# Designing a minibinder for the KefB RCK domain

The target is the RCK N-terminal domain of the glutathione-regulated potassium-efflux system protein KefB from Salmonella schwarzengrund.

Target sequence: KPQVIVVGFGRFGQVIARLLMANKMRITVLERDIGAVNLMRKYGYKVYYGDATQVELLRSAGAEAAESIVITCNEPEDTMKLVALCQQHFPHLHILARARGRVEAHELLQAGVTQFSRET

Starting binder sequence: DEEKIKKENKKLFKELKKEFKKDGLVYLSPDSKIFDEKIYENPIERVEEFLKFLAKKQKKNFKKLFQ

The predicted pose of the binder on its target:
């Protein structure tokens, strides 16, 4: 059972995953690039192959029991979709999301405020 | 064991700083309603907040891991 789900295994995802493991956190990685998945498994990572914006993949990877999710998607649309999905289906998750600039960061913060207001 | 973790963390934070020259981080906590553009401007603080949360859940002393 993971404590942290890491979405994406590009350069940033790799560094954050190594940091988490160095601090003895249990992690599971979600990655859509099969070449990256094969490499990660060779290095001993627990990896699920697929589209992290699919709720059932997140559930299979352990999102119900996880404490947090780290989102390092390459596309802002995927990041926004995943944040909204987690807030809707796994509202207990602490979310750490990569932003590719001030505009994307603002949009992510706005999504958090909007979702929170509707739930309260 | 703690000394080894501190050395690895220090090394990994250096690598993390390199990744944030153009990018930032947003940390959304289910318990926090504070949304501030300064969150984007200090991504290392976001990682530290995140790790403090995780350490607390494991009942670990975060300060001993990061000095």
């Amino acid at each position: 059972k993971p404590q942290v789900i890491v979405v994406g295994f590009g350069r940033f995802g790799q560094v954050i995953a190594r940091l988490l493991m160095a601090n003895k956190m249990r992690i599971t990685v979600l990655e859509r690039d099969i070449g990256a998945v094969n490499l990660m498994r060779k290095y001993g990572y627990k990896v699920y192959y697929g589209d992290a914006t699919q709720v059932e993949l997140l559930r299979s990877a352990g999102a119900e029991a996880a404490e947090s999710i780290v989102i390092t998607c390459n596309e802002p649309e995927d990041t926004m979709k995943l944040v909204a999905l987690c807030q809707q289906h796994f509202p207990h998750l602490h979310i750490l999301a990569r932003a590719r600039g001030r505009v994307e960061a603002h949009e992510l913060l706005q999504a958090g405020v909007t979702q929170f207001s509707r739930e309260t | 064991d703690e000394e080894k973790i501190k050395k690895e963390n220090k090394k990994l934070f250096k690598e993390l700083k390199k990744e944030f020259k153009k990018d930032g981080l947003v940390y959304l906590s289910p318990d926090s309603k504070i949304f501030d553009e300064k969150i984007y401007e200090n991504p290392i603080e976001r990682v530290e907040e995140f790790l403090k949360f995780l350490a607390k859940k494991q009942k670990k002393n975060f300060k001993k891991l990061f000095q």

All structures and shifts in binding described here are computed predictions, and none has been checked by measurement.

## The first strand and second helix

Problem: Suppose L25V and Y27P in the first strand, and D36L in a loop, are introduced into the starting binder, our first reference. What happens to binding?

Solution: It is predicted to weaken, so the reference stays. Binder Y27 lies against target H94 and hydrogen-bonds to it; proline does neither, and lacks the backbone NH that strands use for pairing. The shorter V25 keeps target F12 and L96 but loses R98. A closer contact between L36 and target L109 apparently cannot compensate.

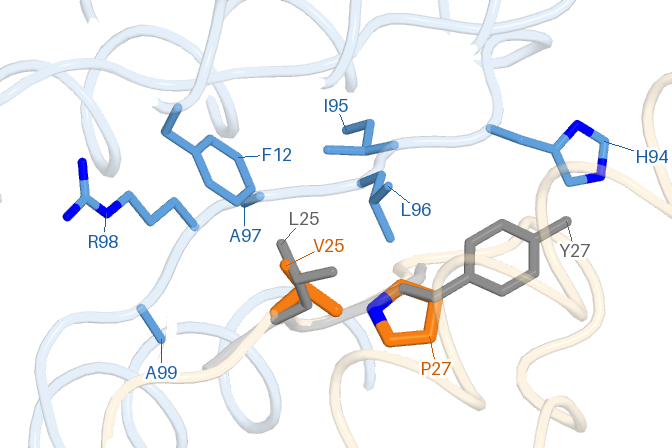
L25V and Y27P, with old side chains in gray, new ones in orange, and target residues including F12, H94, L96 and R98 in blue. Throughout, dashed lines are the polar contacts of just the one model drawn; the text follows the consensus of the predictions, so the two can differ.

Problem: True or false: the mutant with F53T in the second helix and L65F in the third binds less tightly than the reference.

Solution: True, it is predicted to bind less tightly. The ring of binder F53 rests against target E67 and H94, while threonine, small and a poor helix former, holds neither. Position 65 only grazes target N23 to begin with and has no lasting partner as phenylalanine, so losing F53 seems the likelier cause.

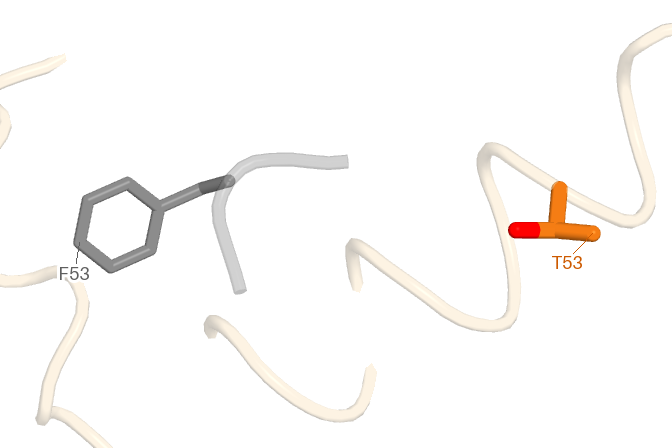
F53T, with the old binder overlaid on the new pose and no target residue near enough to draw.

Problem: What is the verdict on the loop change E37D with F53L: a help, a hindrance, or neither?

Solution: A predicted hindrance. Leucine at binder position 53 still reaches target H94 but loses E67, suggesting that a hydrophobic side chain only partly replaces the broad ring. D37 gives up a faint contact with target H106.

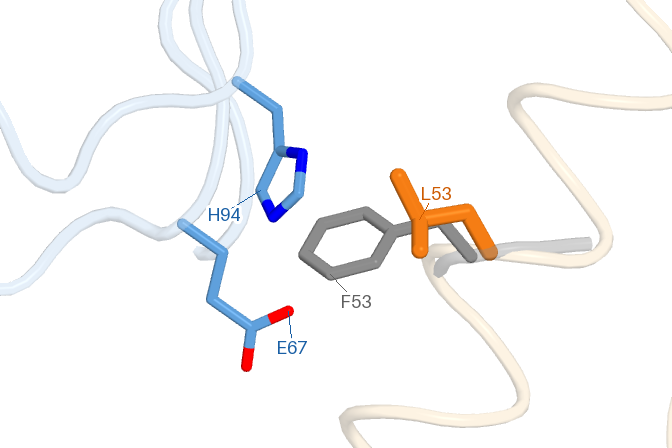
F53L beside target E67 and H94.

Problem: Suppose the binder takes P30V, in the loop after the first strand, and V47W, in the second helix. How does binding respond?

Solution: It is expected to weaken. Binder P30 nestles against target H92, L93 and H94, whereas valine merely brushes I95. W47 keeps target I16 and adds V70 and L96, but the binder shifts, and its G24 loses a backbone hydrogen bond to target A99. The added packing may come at the expense of strand pairing.

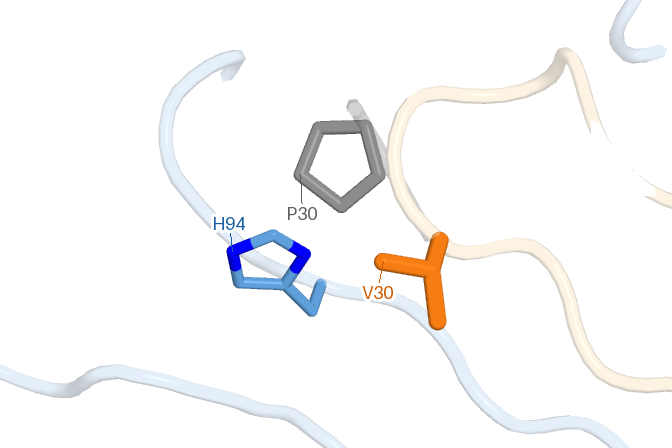
P30V near target H94, with the old binder overlaid on the new pose.

Problem: True or false: R46L in the second helix, together with L65I, loosens binding.

Solution: False; predicted binding is roughly equal, and neither change is kept. Binder R46 and L65 only skim target L96 and N23, respectively, and their replacements find no regular partner. These side chains seem to contribute little at the interface.

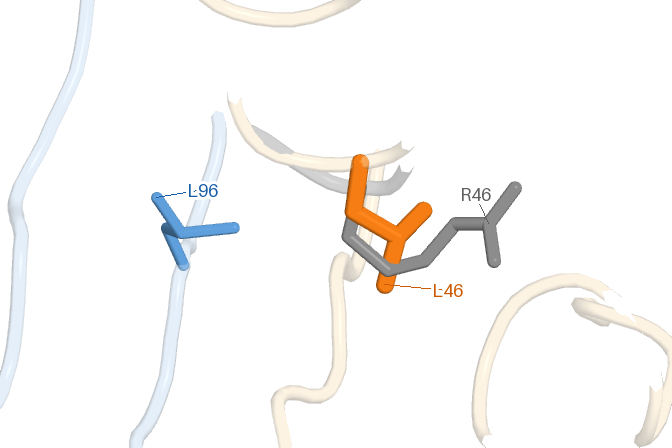
R46L near target L96.

Problem: Do F13E in the first helix, K22Q in the following loop, Y27H and F53D together help, hinder, or do neither?

Solution: They hinder predicted binding. Binder F13 covers target L19, and F53 covers target E67 and H94; the acids replacing them lose these contacts, and D53 may also be repelled by E67. H27 preserves the hydrogen bond to target H94, and Q22 gains a backbone bond to target G101. The loss of the phenylalanines plausibly outweighs that gain.

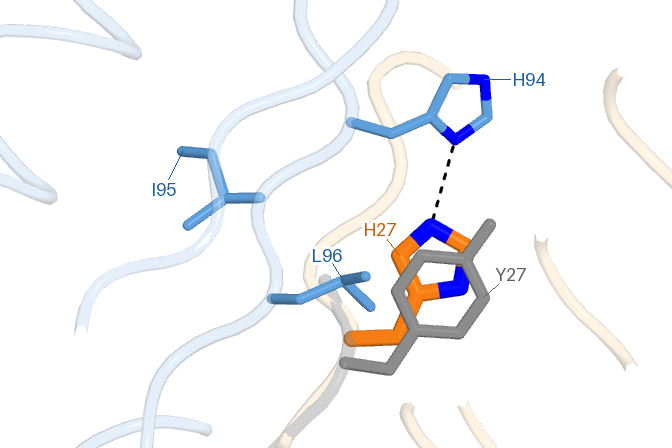
Y27H with target H94, I95 and L96.

Problem: Suppose L28I in the first strand, F35K and E37D in the next loop, and A55V in the second helix are introduced. What happens?

Solution: Binding is predicted to improve, and this mutant becomes the reference. Binder I28 keeps the backbone hydrogen bond to target I95 and adds contact with G112; its β-branched side chain also suits a strand. Yet K35 abandons the phenylalanine's contacts with target L109, G112 and V113, D37 has no stable partner, and V55 skims target M25 just as alanine does. The contacts do not fully explain the gain.

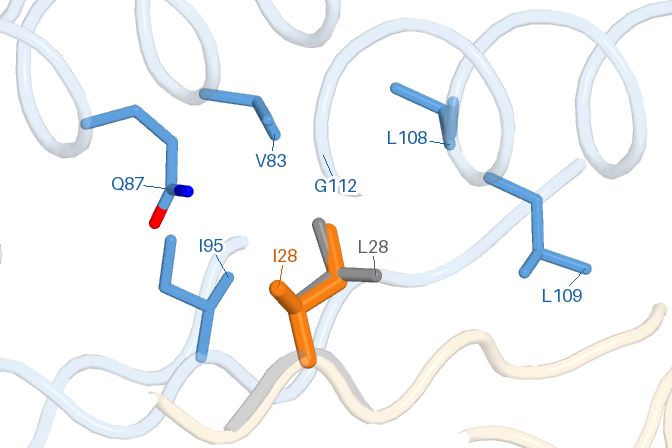
L28I among target V83, I95, L108 and G112.

Problem: True or false: L51V with F53L, both in the second helix, binds less tightly than the new reference.

Solution: True, according to the prediction. Binder V51 retains target L19 and adds N23, but L53 loses both target E67 and H94. Farther away, binder E15 loses its salt bridge to target R18. Removing the ring at 53 again accompanies a setback.

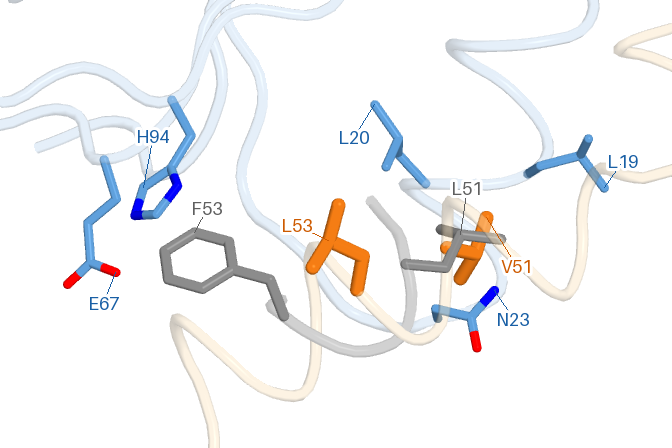
L51V and F53L with target L19, N23, E67 and H94.

## The loop at position 30 and the helical contacts

Problem: What is the verdict on P30A with the second-helix change L54F: help, hindrance, or neither?

Solution: A large predicted hindrance. In the reference, binder P30 meets target H92, L93 and H94, and binder L54 fits against target V4 and M25. The mutant cannot be placed reliably on the target, so its contacts are unknown. A looser loop or a crowded ring at 54 can only be conjectured.

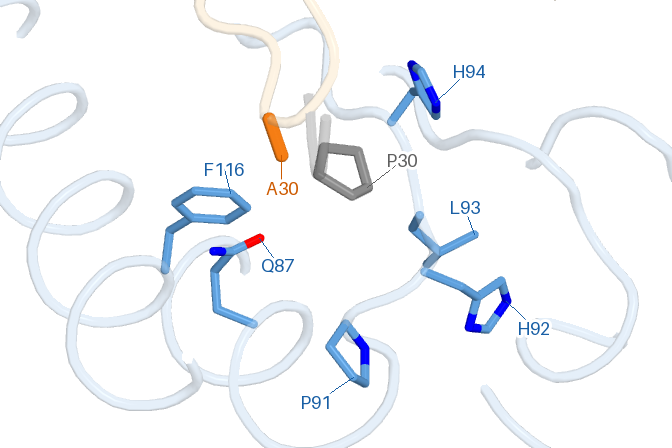
P30A near target H92, L93 and H94, with the mutant overlaid on the earlier design's pose.

Problem: Suppose L16M in the first helix is combined with Y27F and P30Q. What becomes of binding?

Solution: It weakens in the model. Binder M16 loses target F12. Lacking a hydroxyl, F27 gives up target H94 and lies against F12, I16 and L96, while Q30 makes a backbone bond to target I95. Binder V26 now pairs with target A99, and I28 with target A97, so the strand appears to have slipped into a different, presumably poorer, register.

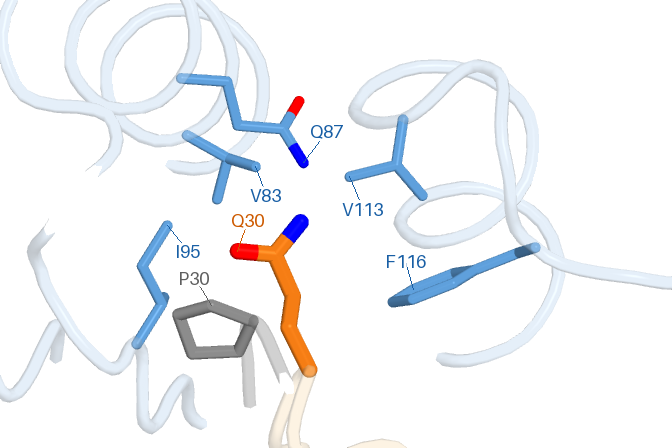
P30Q with target I95, V113 and F116, the old binder overlaid on the new pose.

Problem: True or false: the first-helix changes L16Y and E19D reduce binding.

Solution: True, computed binding falls. Binder L16 spans target F12, V15 and I16, while tyrosine retains only V15, perhaps being too large and polar for this hydrophobic patch. D19 stays against target R11 and forms a salt bridge with it, apparently too little to compensate.

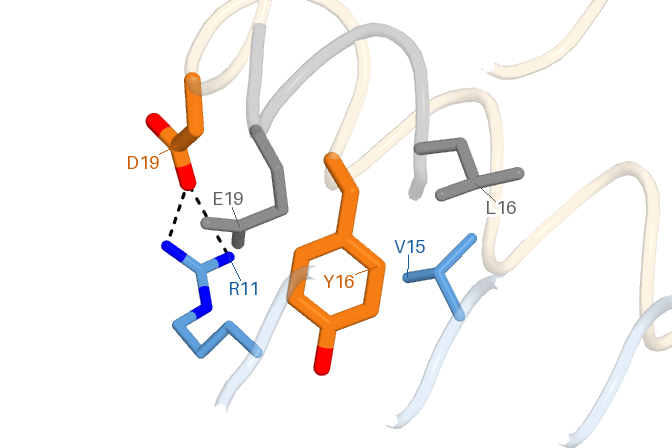
L16Y and E19D with target R11 and V15, the old binder overlaid on the new pose.

Problem: Is L25I with L51M a help, a hindrance, or neither?

Solution: A large help to predicted binding, and this mutant becomes the reference. Where binder L51 reaches only target L19, the longer, flexible methionine spreads over L19, L20 and N23. I25 keeps target F12 and L96 and releases R98, which binder F20 picks up along with R11. Fuller packing at 51 and a strand-favoring residue at 25 may both contribute, though their effects cannot be separated.

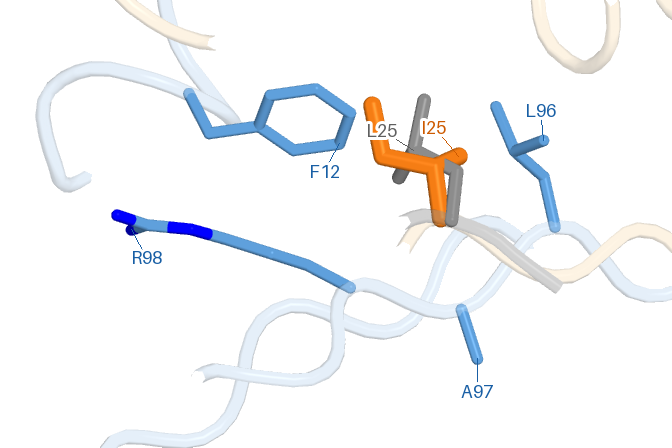
L25I with target F12, L96, A97 and R98.

Problem: Suppose E15L in the first helix, P30K, and L54Q and K57H in the second helix are introduced. What follows for binding?

Solution: It is predicted to weaken. Binder L15 still touches target V15 but cannot replace the glutamate's salt bridge to R18. K30 leaves target H92, L93 and H94 for F116. Q54 adds hydrogen bonds to target E67 and S68, yet puts a polar group beside hydrophobic V4 and M25, which may be costly. H57, like the lysine, contacts target E67.

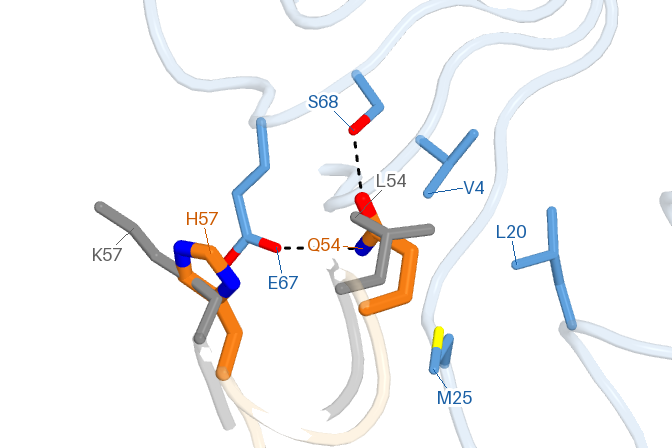
L54Q and K57H with target V4, M25, E67 and S68.

Problem: True or false: E8D in the first helix, F20Y in the following loop and F50R in the second helix give a weaker binder.

Solution: True, and the predicted loss is large. Binder F50 covers target S68, V70 and L96; arginine keeps only L96 and brings charge to a mostly nonpolar surface, a likely penalty. The shorter D8 loses target A22, and Y20 trades contact with target R11 for a hydrogen bond to the backbone of F12. Binder N9 and E15 also lose their polar links to target N23 and R18.

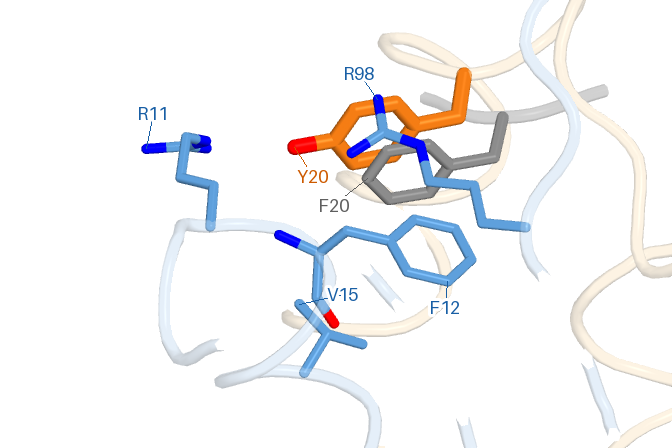
F20Y among target R11, F12, V15 and R98.

## Both strands and the first helix

Problem: What is the verdict on F13E with Y40I in the second strand: help, hindrance, or neither?

Solution: A large hindrance, by prediction. Binder I40 keeps target R102 and adds A105, and binder E41 gains a salt bridge to R102. However, E13 again loses target L19, and binder F66 leaves target N23. Since both mutants carrying F13E fare badly, charge at this hydrophobic position is the stronger suspect.

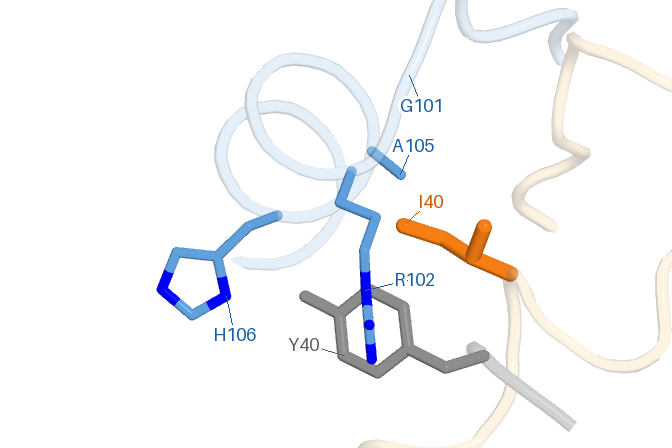
Y40I with target G101, R102, A105 and H106.

Problem: Suppose the binder receives F20W and K33W in its loops, and G24W and I28H in its first strand. How does it fare?

Solution: Binding is expected to weaken. Binder W24 adds packing against target A99, G101 and A105, W33 settles against target F116, and W20 exchanges target R98 for V15. H28 keeps its backbone bond to target I95 but loses G112. A polar ring may suit that site poorly, though the contacts offer no clear explanation.

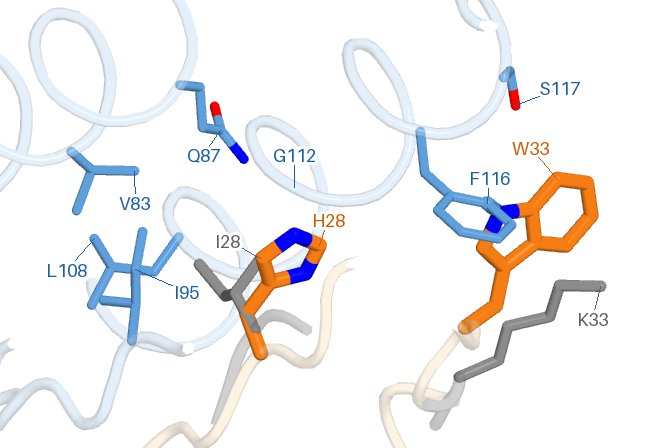
I28H and K33W with target V83, I95, G112 and F116.

Problem: True or false: the mutant with G24K, the loop change S32G, and R46G binds less tightly than the reference.

Solution: False; it is predicted to bind more tightly and becomes the reference. Binder K24 preserves the backbone bond to target A99 and adds contacts with G101 and A105 that glycine lacks. Position 32 still has no lasting partner, and 46 still only skims target L96. Binder I28 also gains packing against target V83 and I95. Lysine may help, but tryptophan reaches the same patch in a losing mutant, so covering it is no guarantee.

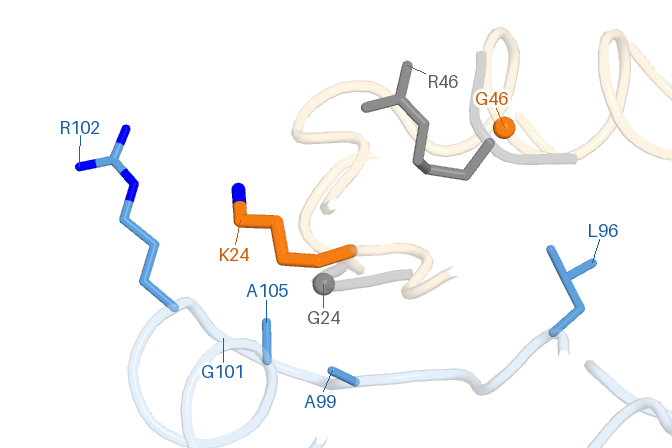
G24K and R46G with target L96, A99, G101 and A105.

Problem: Are L12F in the first helix, Y27L, I39K in the second strand and F66M in the third helix a help, a hindrance, or neither?

Solution: Together, a large predicted hindrance. Binder I39 lies across target A105, H106 and L109, and the charged lysine loses them all. L27 contacts target L96 but forfeits the hydrogen bond to H94, and M66 lets go of target N23. The binder's new F12 adds target A22 to R18 and L19, seemingly a small return for such scattered losses.

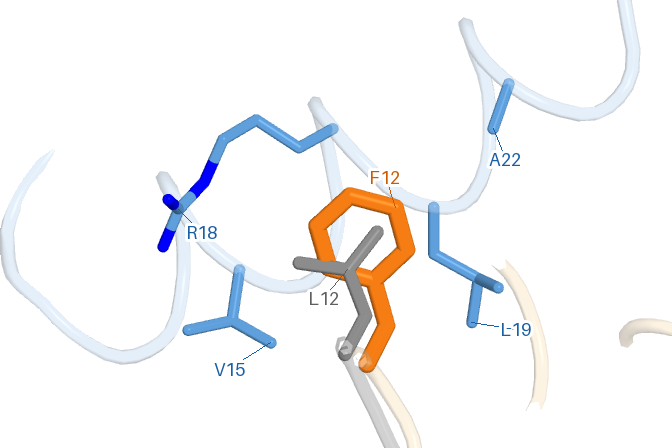
L12F beside target V15, R18, L19 and A22.

Problem: Suppose L16I is introduced with the loop changes D31E and D36K. What happens to binding?

Solution: Little change is predicted, and the reference stays. Isoleucine at binder position 16 keeps target V15 but loses F12, E31 loses the aspartate's backbone bond to target P91, and position 36 has no persistent contact either way. The lost contacts may be dispensable or offset in ways that are not apparent.

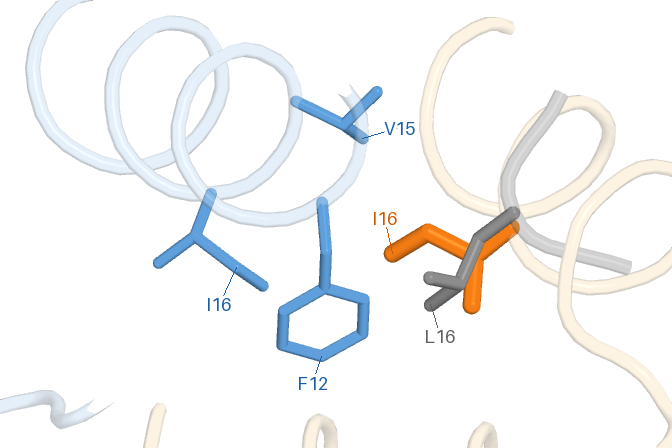
L16I with target F12, V15 and I16.

## The whole interface

The best design carries G24K, L25I, L28I, S32G, F35K, E37D, R46G, L51M and A55V. It is predicted to bind far better than the starting binder, with a confidently modelled interface.

Final binder sequence: DEEKIKKENKKLFKELKKEFKKDKIVYISPDGKIKDDKIYENPIEGVEEFMKFLVKKQKKNFKKLFQ

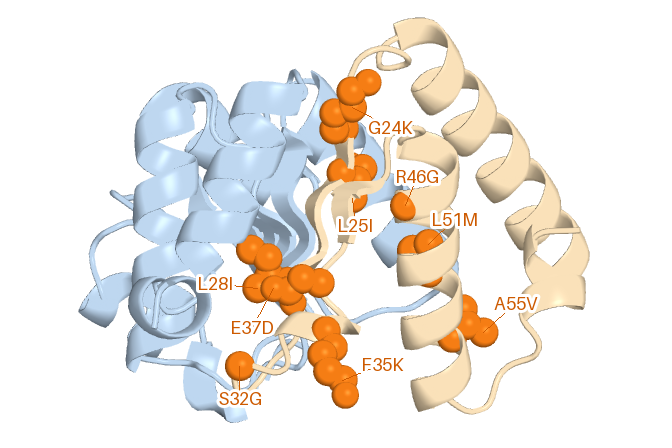
The final complex, with the target in pale blue, the binder in pale orange and side chains that differ from the start as orange spheres.

Every mutant combines several changes, so preferences at single positions remain inferences. The predictions favor a binder strand whose positions 24, 26 and 28 pair with the backbone of target A99, A97 and I95. They favor lysine at 24 and β-branched hydrophobic residues at 25, 26 and 28, with isoleucine at 25 and 28. Binder Y27 and P30 sit against target H94, and every mutant replacing either fares worse.

Around the strand, the predictions favor well-fitted nonpolar side chains. Binder F13 and M51 meet target L19, leucine or isoleucine at 16 meets target V15, and F20 meets target F12. Binder I39 covers target A105 and L109, F50 covers target V70 and L96, F53 covers target E67 and H94, and L54 covers target V4 and M25. Acidic binder residues at 15, 19, 23 and 41 complement target R18, R11, R98 and R102.

The predictions argue against charge at binder positions 13, 39 and 50, losing the ring at 53, larger rings at 16 or 20, and replacing L54 with a bulky or polar residue. They also disfavor added contacts that come at the cost of the strand's pairing with the target.